The surface this nanobody covers is a helical face that mixes acidic and hydrophobic side chains, together with a neighbouring strand near the N terminus. It belongs to a RelE/ParE family toxin from a type II toxin-antitoxin system of Flavobacteriaceae.

Target sequence: MKNLVFTQEALFDVEEIVFWYENQRLGLSFDFELCLEAQLEYLLKNPNSFQLKYKNVKIIFLKRFPYGLHYIVEKNQIYVIGVFHTSKSPKNWNERIKSSK

Starting nanobody: QVQLQESGGGLVQAGGSLRLSCAVSGSISKIFRTDWYRQAPGKQRELVASLGSSGGERYADSVKGRFTITRDNAKNTVYLQMNSLKPEDTAVYYCHASVFDNSETEFGFGYWGQGTQVTVSS

Folding the sequences together gives this model.
Amino acid sequence: MKNLVFTQEALFDVEEIVFWYENQRLGLSFDFELCLEAQLEYLLKNPNSFQLKYKNVKIIFLKRFPYGLHYIVEKNQIYVIGVFHTSKSPKNWNERIKSSK
Amino acid sequence: QVQLQESGGGLVQAGGSLRLSCAVSGSISKIFRTDWYRQAPGKQRELVASLGSSGGERYADSVKGRFTITRDNAKNTVYLQMNSLKPEDTAVYYCHASVFDNSETEFGFGYWGQGTQVTVSS
Repeated sequence: MKNLVFTQEALFDVEEIVFWYENQRLGLSFDFELCLEAQLEYLLKNPNSFQLKYKNVKIIFLKRFPYGLHYIVEKNQIYVIGVFHTSKSPKNWNERIKSSK
Repeated sequence: QVQLQESGGGLVQAGGSLRLSCAVSGSISKIFRTDWYRQAPGKQRELVASLGSSGGERYADSVKGRFTITRDNAKNTVYLQMNSLKPEDTAVYYCHASVFDNSETEFGFGYWGQGTQVTVSS
């Protein structure tokens, strides 16, 4: 079974999103976390069932929340390299690829 | 390697109380989320209580006001305080968690305990 690893930048993405929703409405950060975990579970079971692809990076989207999981599938690991708002441009995606190495 | 071990189940009279514990062991930096589920014989497993990464609590309607989920970060232990127990609360209770480890940013999720039996007699 593959391991799921967040890059440091992807971890910071999640923490920032959780804190953002925590400050918007009671319970909203909780709903985001549930959707995130559900999509991570799906990703582990279906690593090649992506919605978009750019270079070697695959993207699947969360339900109910406007965020995509940007990830790379390797032999023994799945690397989540970013959790980006759907409005974030592809230029920003490319910058994350360079720094995630 | 992350492991979850529940304890604190048992036989209790209706109206009584029990406190379940879920000890999370292994190389972890923090518990991200934890949940308590229960499963009665012949029924599907259902979510009972959840504790979010920022400390938010959520409960199933059937247990609101009677159950409280808490976490002791120093002990990496999650608790479910169950008060005013009813025969309908009889089930095997499971903890479920997601975590981050300290040194490798590995996100681990889908960890389940073995379950602890709670039996509420009328």

All structures and binding changes here come from computation on predicted interfaces, not from measurement. Residues are numbered sequentially along each chain, without an antibody numbering scheme. Each variant is built on the working design, the best binder so far.

The S54A+F107E variant shows improved predicted binding and becomes the working design. The starting nanobody has no reliable placement, but now A54 in CDR2 rests against target E22, while E107 in CDR3 finds no lasting partner. Either mutation could be responsible.

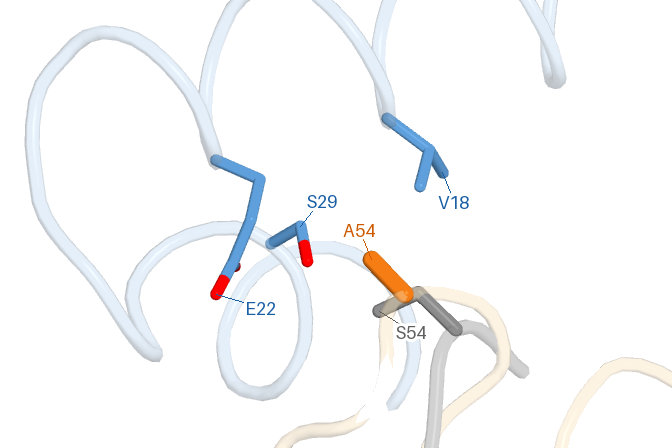
S54A near target V18, E22 and S29, with the old side chain gray, the new one orange and target residues blue. These views use one predicted model apiece and draw its polar contacts as dashes; a bond that most other predictions lack is treated as absent in the text.

The binder bearing S53Y+A54Q is predicted to engage the target far less tightly than the working design does. S53 hydrogen-bonds to target E33 through both backbone and side chain, and A54 sits against target E22. The variant has no dependable pose, suggesting that this turn lacks room for one or both larger residues.

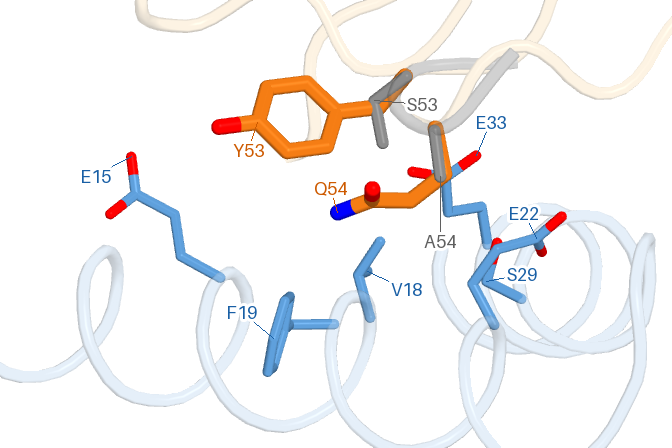
S53Y+A54Q laid onto the earlier pose, near target V18, E22 and E33.

Swap in F109P and the nanobody ends up a much weaker binder in the model, with no settled placement. F109 lies against target L4, L40, E41 and L44. Proline probably both uncovers this largely hydrophobic patch and constrains the CDR3 backbone.

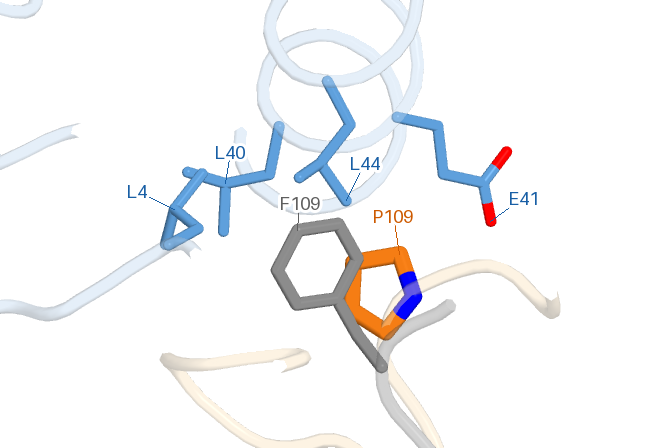
F109P beside target L4, L40, E41 and L44.

The R58Y+F109V variant shows reduced predicted binding and cannot be placed reliably. R58 lies on target F30 and forms a salt bridge with target D31, which neutral tyrosine cannot make. Valine offers the target's leucines less surface than F109 does, so either loss could matter.

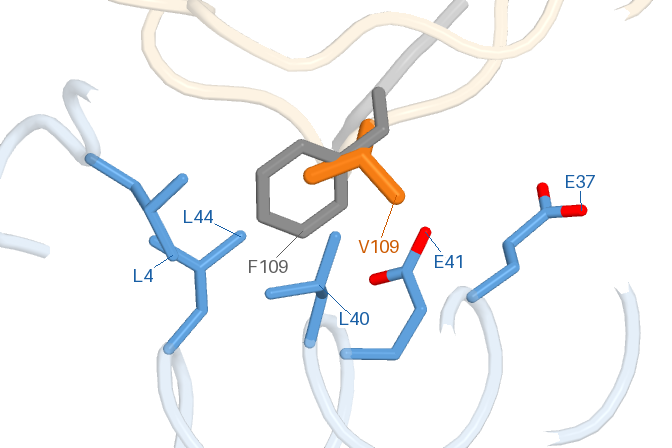
F109V beside target L4, L40 and L44.

The binder bearing S98K+E104G is predicted to engage the target more tightly, and both mutations carry forward. The hydrogen bond from S98 to target E37 becomes a salt bridge with added packing, a natural fit for an acidic helix. Position 104 has no stable contact before or after, so lysine is the likelier contributor, though it is not tested alone.

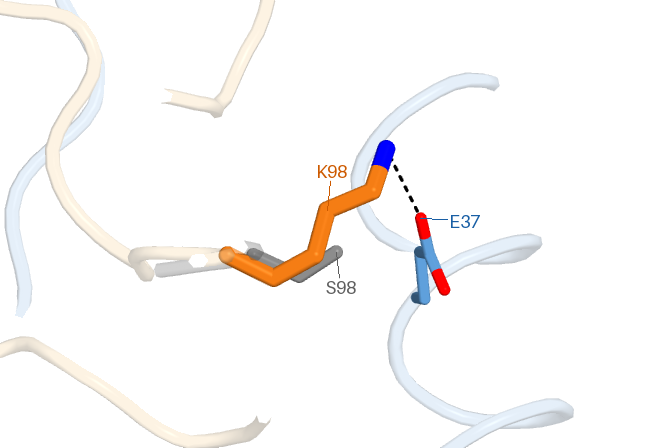
S98K beside target E37.

Swap in R33Y+G56H+K98L+F100M and predicted binding ends up far weaker, with no clear pose. R33 and K98 both form salt bridges with target E37, and both lose their charge. F100 gives up the ring that nestles among target F6, L11, V14 and L36, while histidine adds bulk where G56 grazes target E22 and F30. These possible costs cannot be separated.

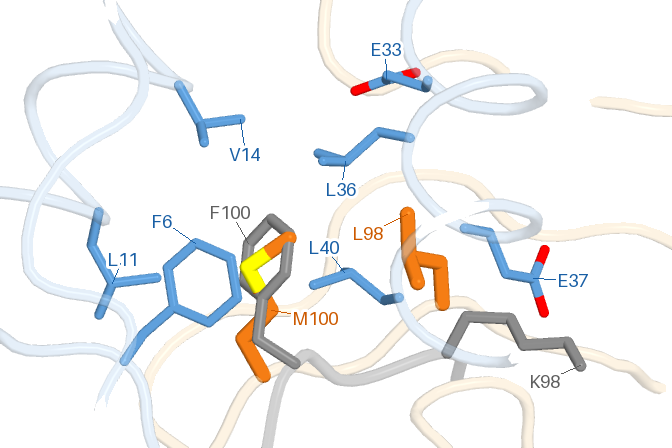
K98L+F100M near target F6, L11, L36 and E37.

The R58K+S103G variant shows reduced computed binding. Lysine keeps the charge and the contact with target F30, but loses arginine's salt bridge to target D31 and its hydrogen bond to the backbone of target G27. Position 103 remains peripheral. New polar contacts elsewhere do not compensate, which suggests that arginine's reach and branched tip matter.

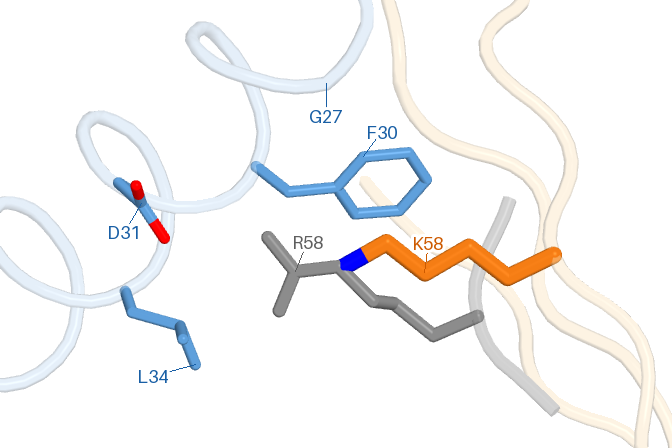
R58K beside target G27, F30 and D31.

The binder bearing N102S is expected to engage the target more tightly, and it becomes the working design. Serine keeps asparagine's hydrogen bonds to the backbone of target L4 and its contact with target L44, while dropping the one with target N3. A smaller residue may sit more easily along the strand, but the contacts do not explain the gain.

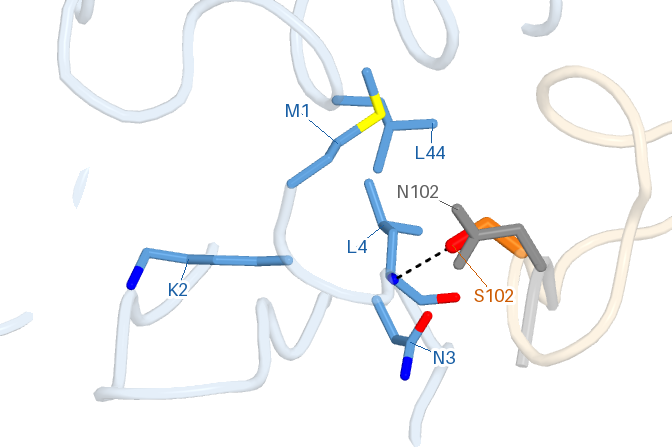
N102S beside target N3, L4 and L44.

Swap in L51F+F100Y+D101V+S103A and the nanobody ends up a weaker predicted binder. Y100 gains a hydrogen bond to target E37 but leaves target L11, and the other new residues make only glancing contact. The binder shifts, gaining packing on target E15 and F19 while S102 loses its hydrogen bonds to target L4. Releasing the strand may cost more than the helix contacts return.

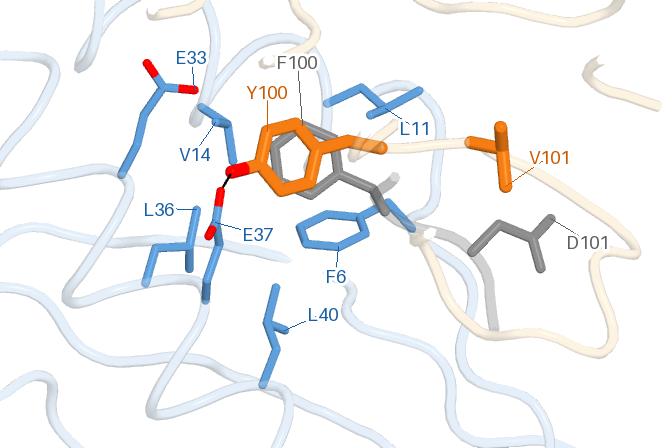
F100Y+D101V near target F6, L11 and E37.

The G52D+S53D+S102G+F109W variant shows sharply reduced predicted binding and no trustworthy pose. Both aspartates would sit near target E33, inviting repulsion where S53 makes hydrogen bonds. Glycine also removes the S102 hydroxyl beside the target strand, and tryptophan may crowd the leucine patch under F109.

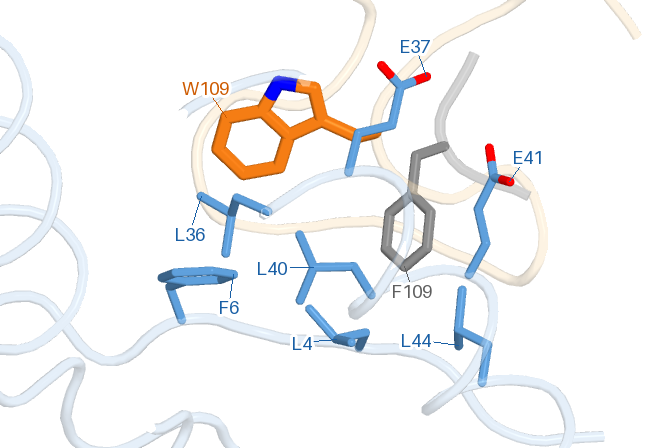
F109W beside target L4, L40, E41 and L44.

The binder bearing F32L+G108Y engages the target less tightly in the model. Where G108 only brushes target L44, Y108 pairs its backbone with target L4 and leans on target L40. Position 32 moves from target E37 to E33. The shifted pose also pairs E106 with the backbone of target F6, but pulls F100 off target V14, L36 and L40, a loss of hydrophobic burial that may outweigh the gains.

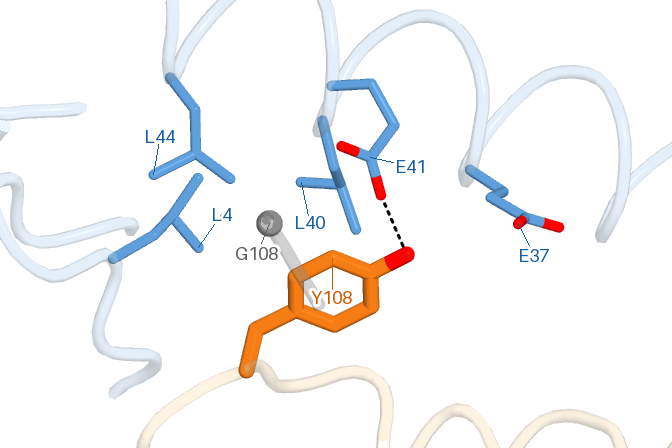
G108Y near target L4, L40 and L44, with the old binder laid onto the new pose.

Swap in K30L+F32L+E106I+G108Y and the nanobody ends up a stronger predicted binder, so all four mutations are kept. The pose shifts again, with I106 and Y108 pairing with the backbone of target F6 and L4, and the tyrosine ring covering target L4, L40 and L44. K98 loses its salt bridge to target E37.

Only K30L+E106I separates this variant from the previous one, so that pair makes the difference. In the outgoing working design neither position holds a steady contact, whereas L30 now meets target L11 and I106 fits against target F6, Q8 and L11. Strand pairing seems to pay once hydrophobic side chains cover the adjoining surface.

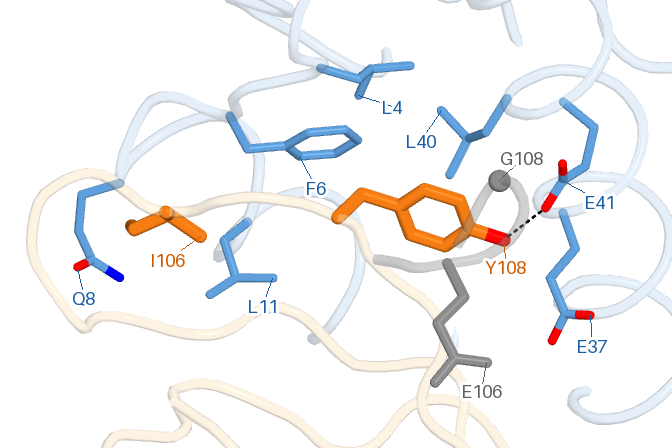
E106I+G108Y near target L4, F6, L11 and L40, with the old binder laid onto the new pose.

The S29N+L51F+A54S+I106V variant shows greatly reduced predicted binding and loses its defined pose. Valine shortens the side chain lying on target F6, Q8 and L11, and serine adds a hydroxyl where A54 meets target E22. Positions 29 and 51, both at the fringe, grow larger. No single cause can be picked out.

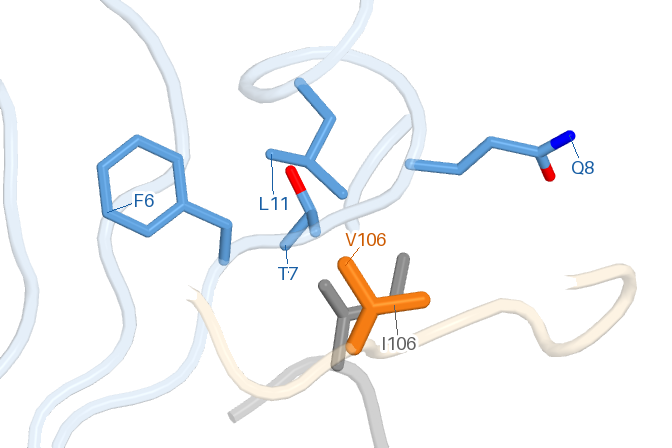
I106V beside target F6, Q8 and L11.

The binder bearing G56A is predicted to engage the target about as tightly as the working design does. The added methyl turns a faint touch on target F30 into packing, apparently too little to matter, and the mutation is not adopted.

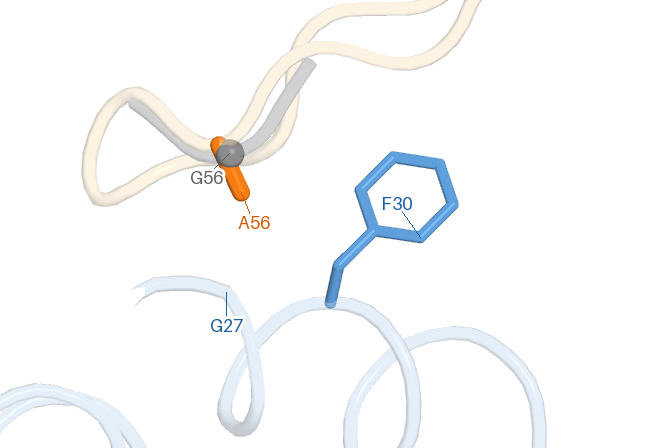
G56A beside target G27 and F30.

Swap in S29A+G56A+E57T+D101S and computed binding ends up stronger, making this the working design. A56 again rests on target F30, A29 still skims target L11 and E15, and Y108 loses a hydrogen bond to target E41. Positions 57 and 101 have no lasting contacts before or after, so contacts explain little. Since G56A alone is neutral, removing two negative charges from a binder facing an acidic surface is a plausible reason.

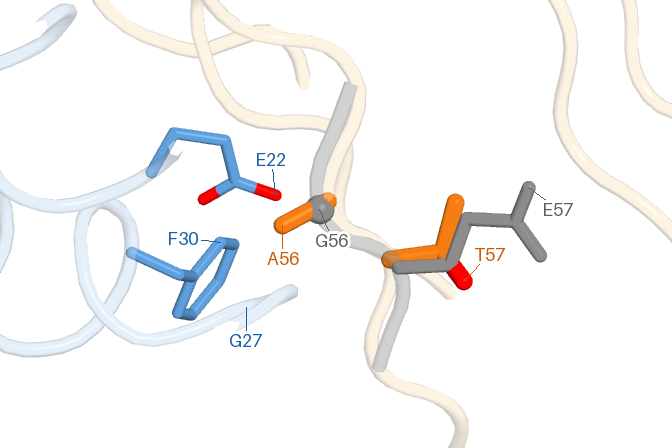
G56A+E57T near target E22, G27 and F30.

The L32K+A54R variant shows greatly reduced predicted binding. K32 trades leucine's packing on target E33 and E37 for salt bridges with target E15 and E33, and R54 reaches beyond target E22 to V18 and F19. Meanwhile L30 leaves target L11 and E107 leaves target N3. The contacts do not account for so large a drop, though burying long charged side chains may be costly even when they find partners.

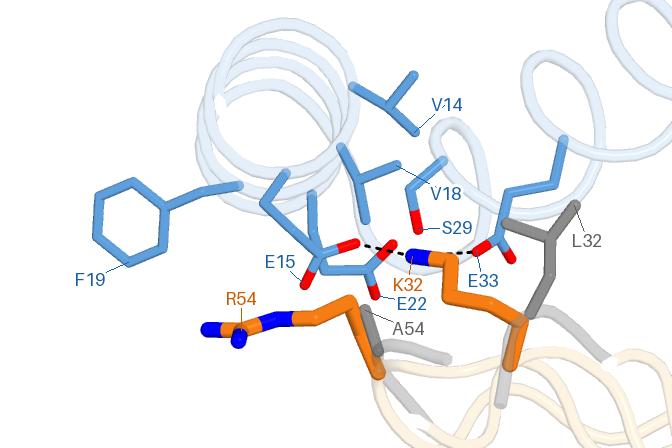
L32K+A54R near target E15, F19, E22 and E33.

The binder bearing R58F+Y108F is modelled to engage the target far less tightly than the working design does. F108 preserves tyrosine's backbone pairing and its packing on target L4 and L40. F58 stays on target F30 but cannot form the salt bridge with target D31. That loss is the likelier cause, as it fits the other replacements of R58, although none is tested alone.

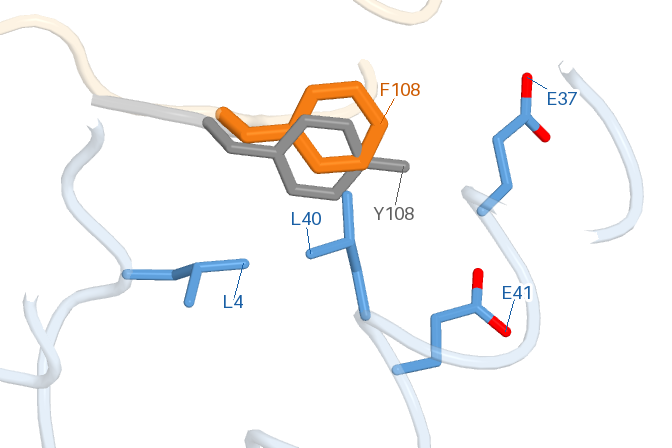
Y108F beside target L4, E37, L40 and E41.

The best design overall carries S29A+K30L+F32L+S54A+G56A+E57T+S98K+D101S+N102S+E104G+E106I+F107E+G108Y. It is predicted to bind far better than the starting nanobody, with a confidently modelled interface.

Final sequence: QVQLQESGGGLVQAGGSLRLSCAVSGSIALILRTDWYRQAPGKQRELVASLGSAGATRYADSVKGRFTITRDNAKNTVYLQMNSLKPEDTAVYYCHAKVFSSSGTIEYFGYWGQGTQVTVSS

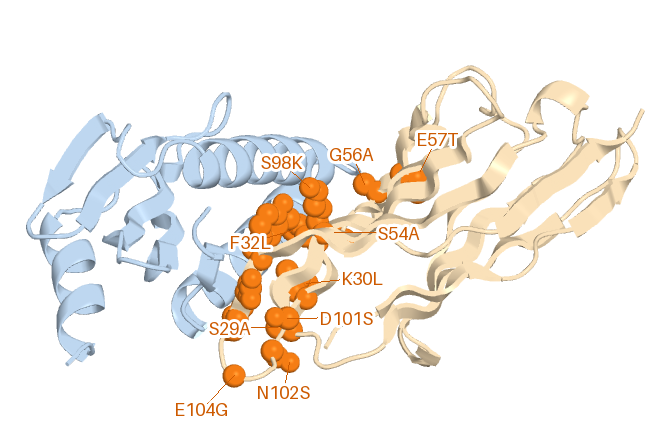
The final complex, with the target pale blue, the binder pale orange and side chains that differ from the start as orange spheres.

Against this target, the predictions favor a CDR3 that pairs backbone to backbone with target L4 and F6 and covers the nearby hydrophobic surface. Isoleucine at binder position 106 and tyrosine at 108 do both jobs, while L30 and F100 close in around target L11.

On the acidic helices, they favor precisely placed polar groups: R58 with target D31, R33 with target E37, K98 with target E41, and the small S53 with target E33. Both arginines also lie against target F30, and alanine suits position 54 beside target E22. Shedding acidic residues that have no partner may help too.

The predictions disfavor replacing R58, putting bulky or acidic residues in the turn at binder positions 52 to 54, and uncovering the target's hydrophobic patches. They also caution against adding positive charge at positions 32 and 54 together, where compact nonpolar side chains fare better despite the surrounding glutamates.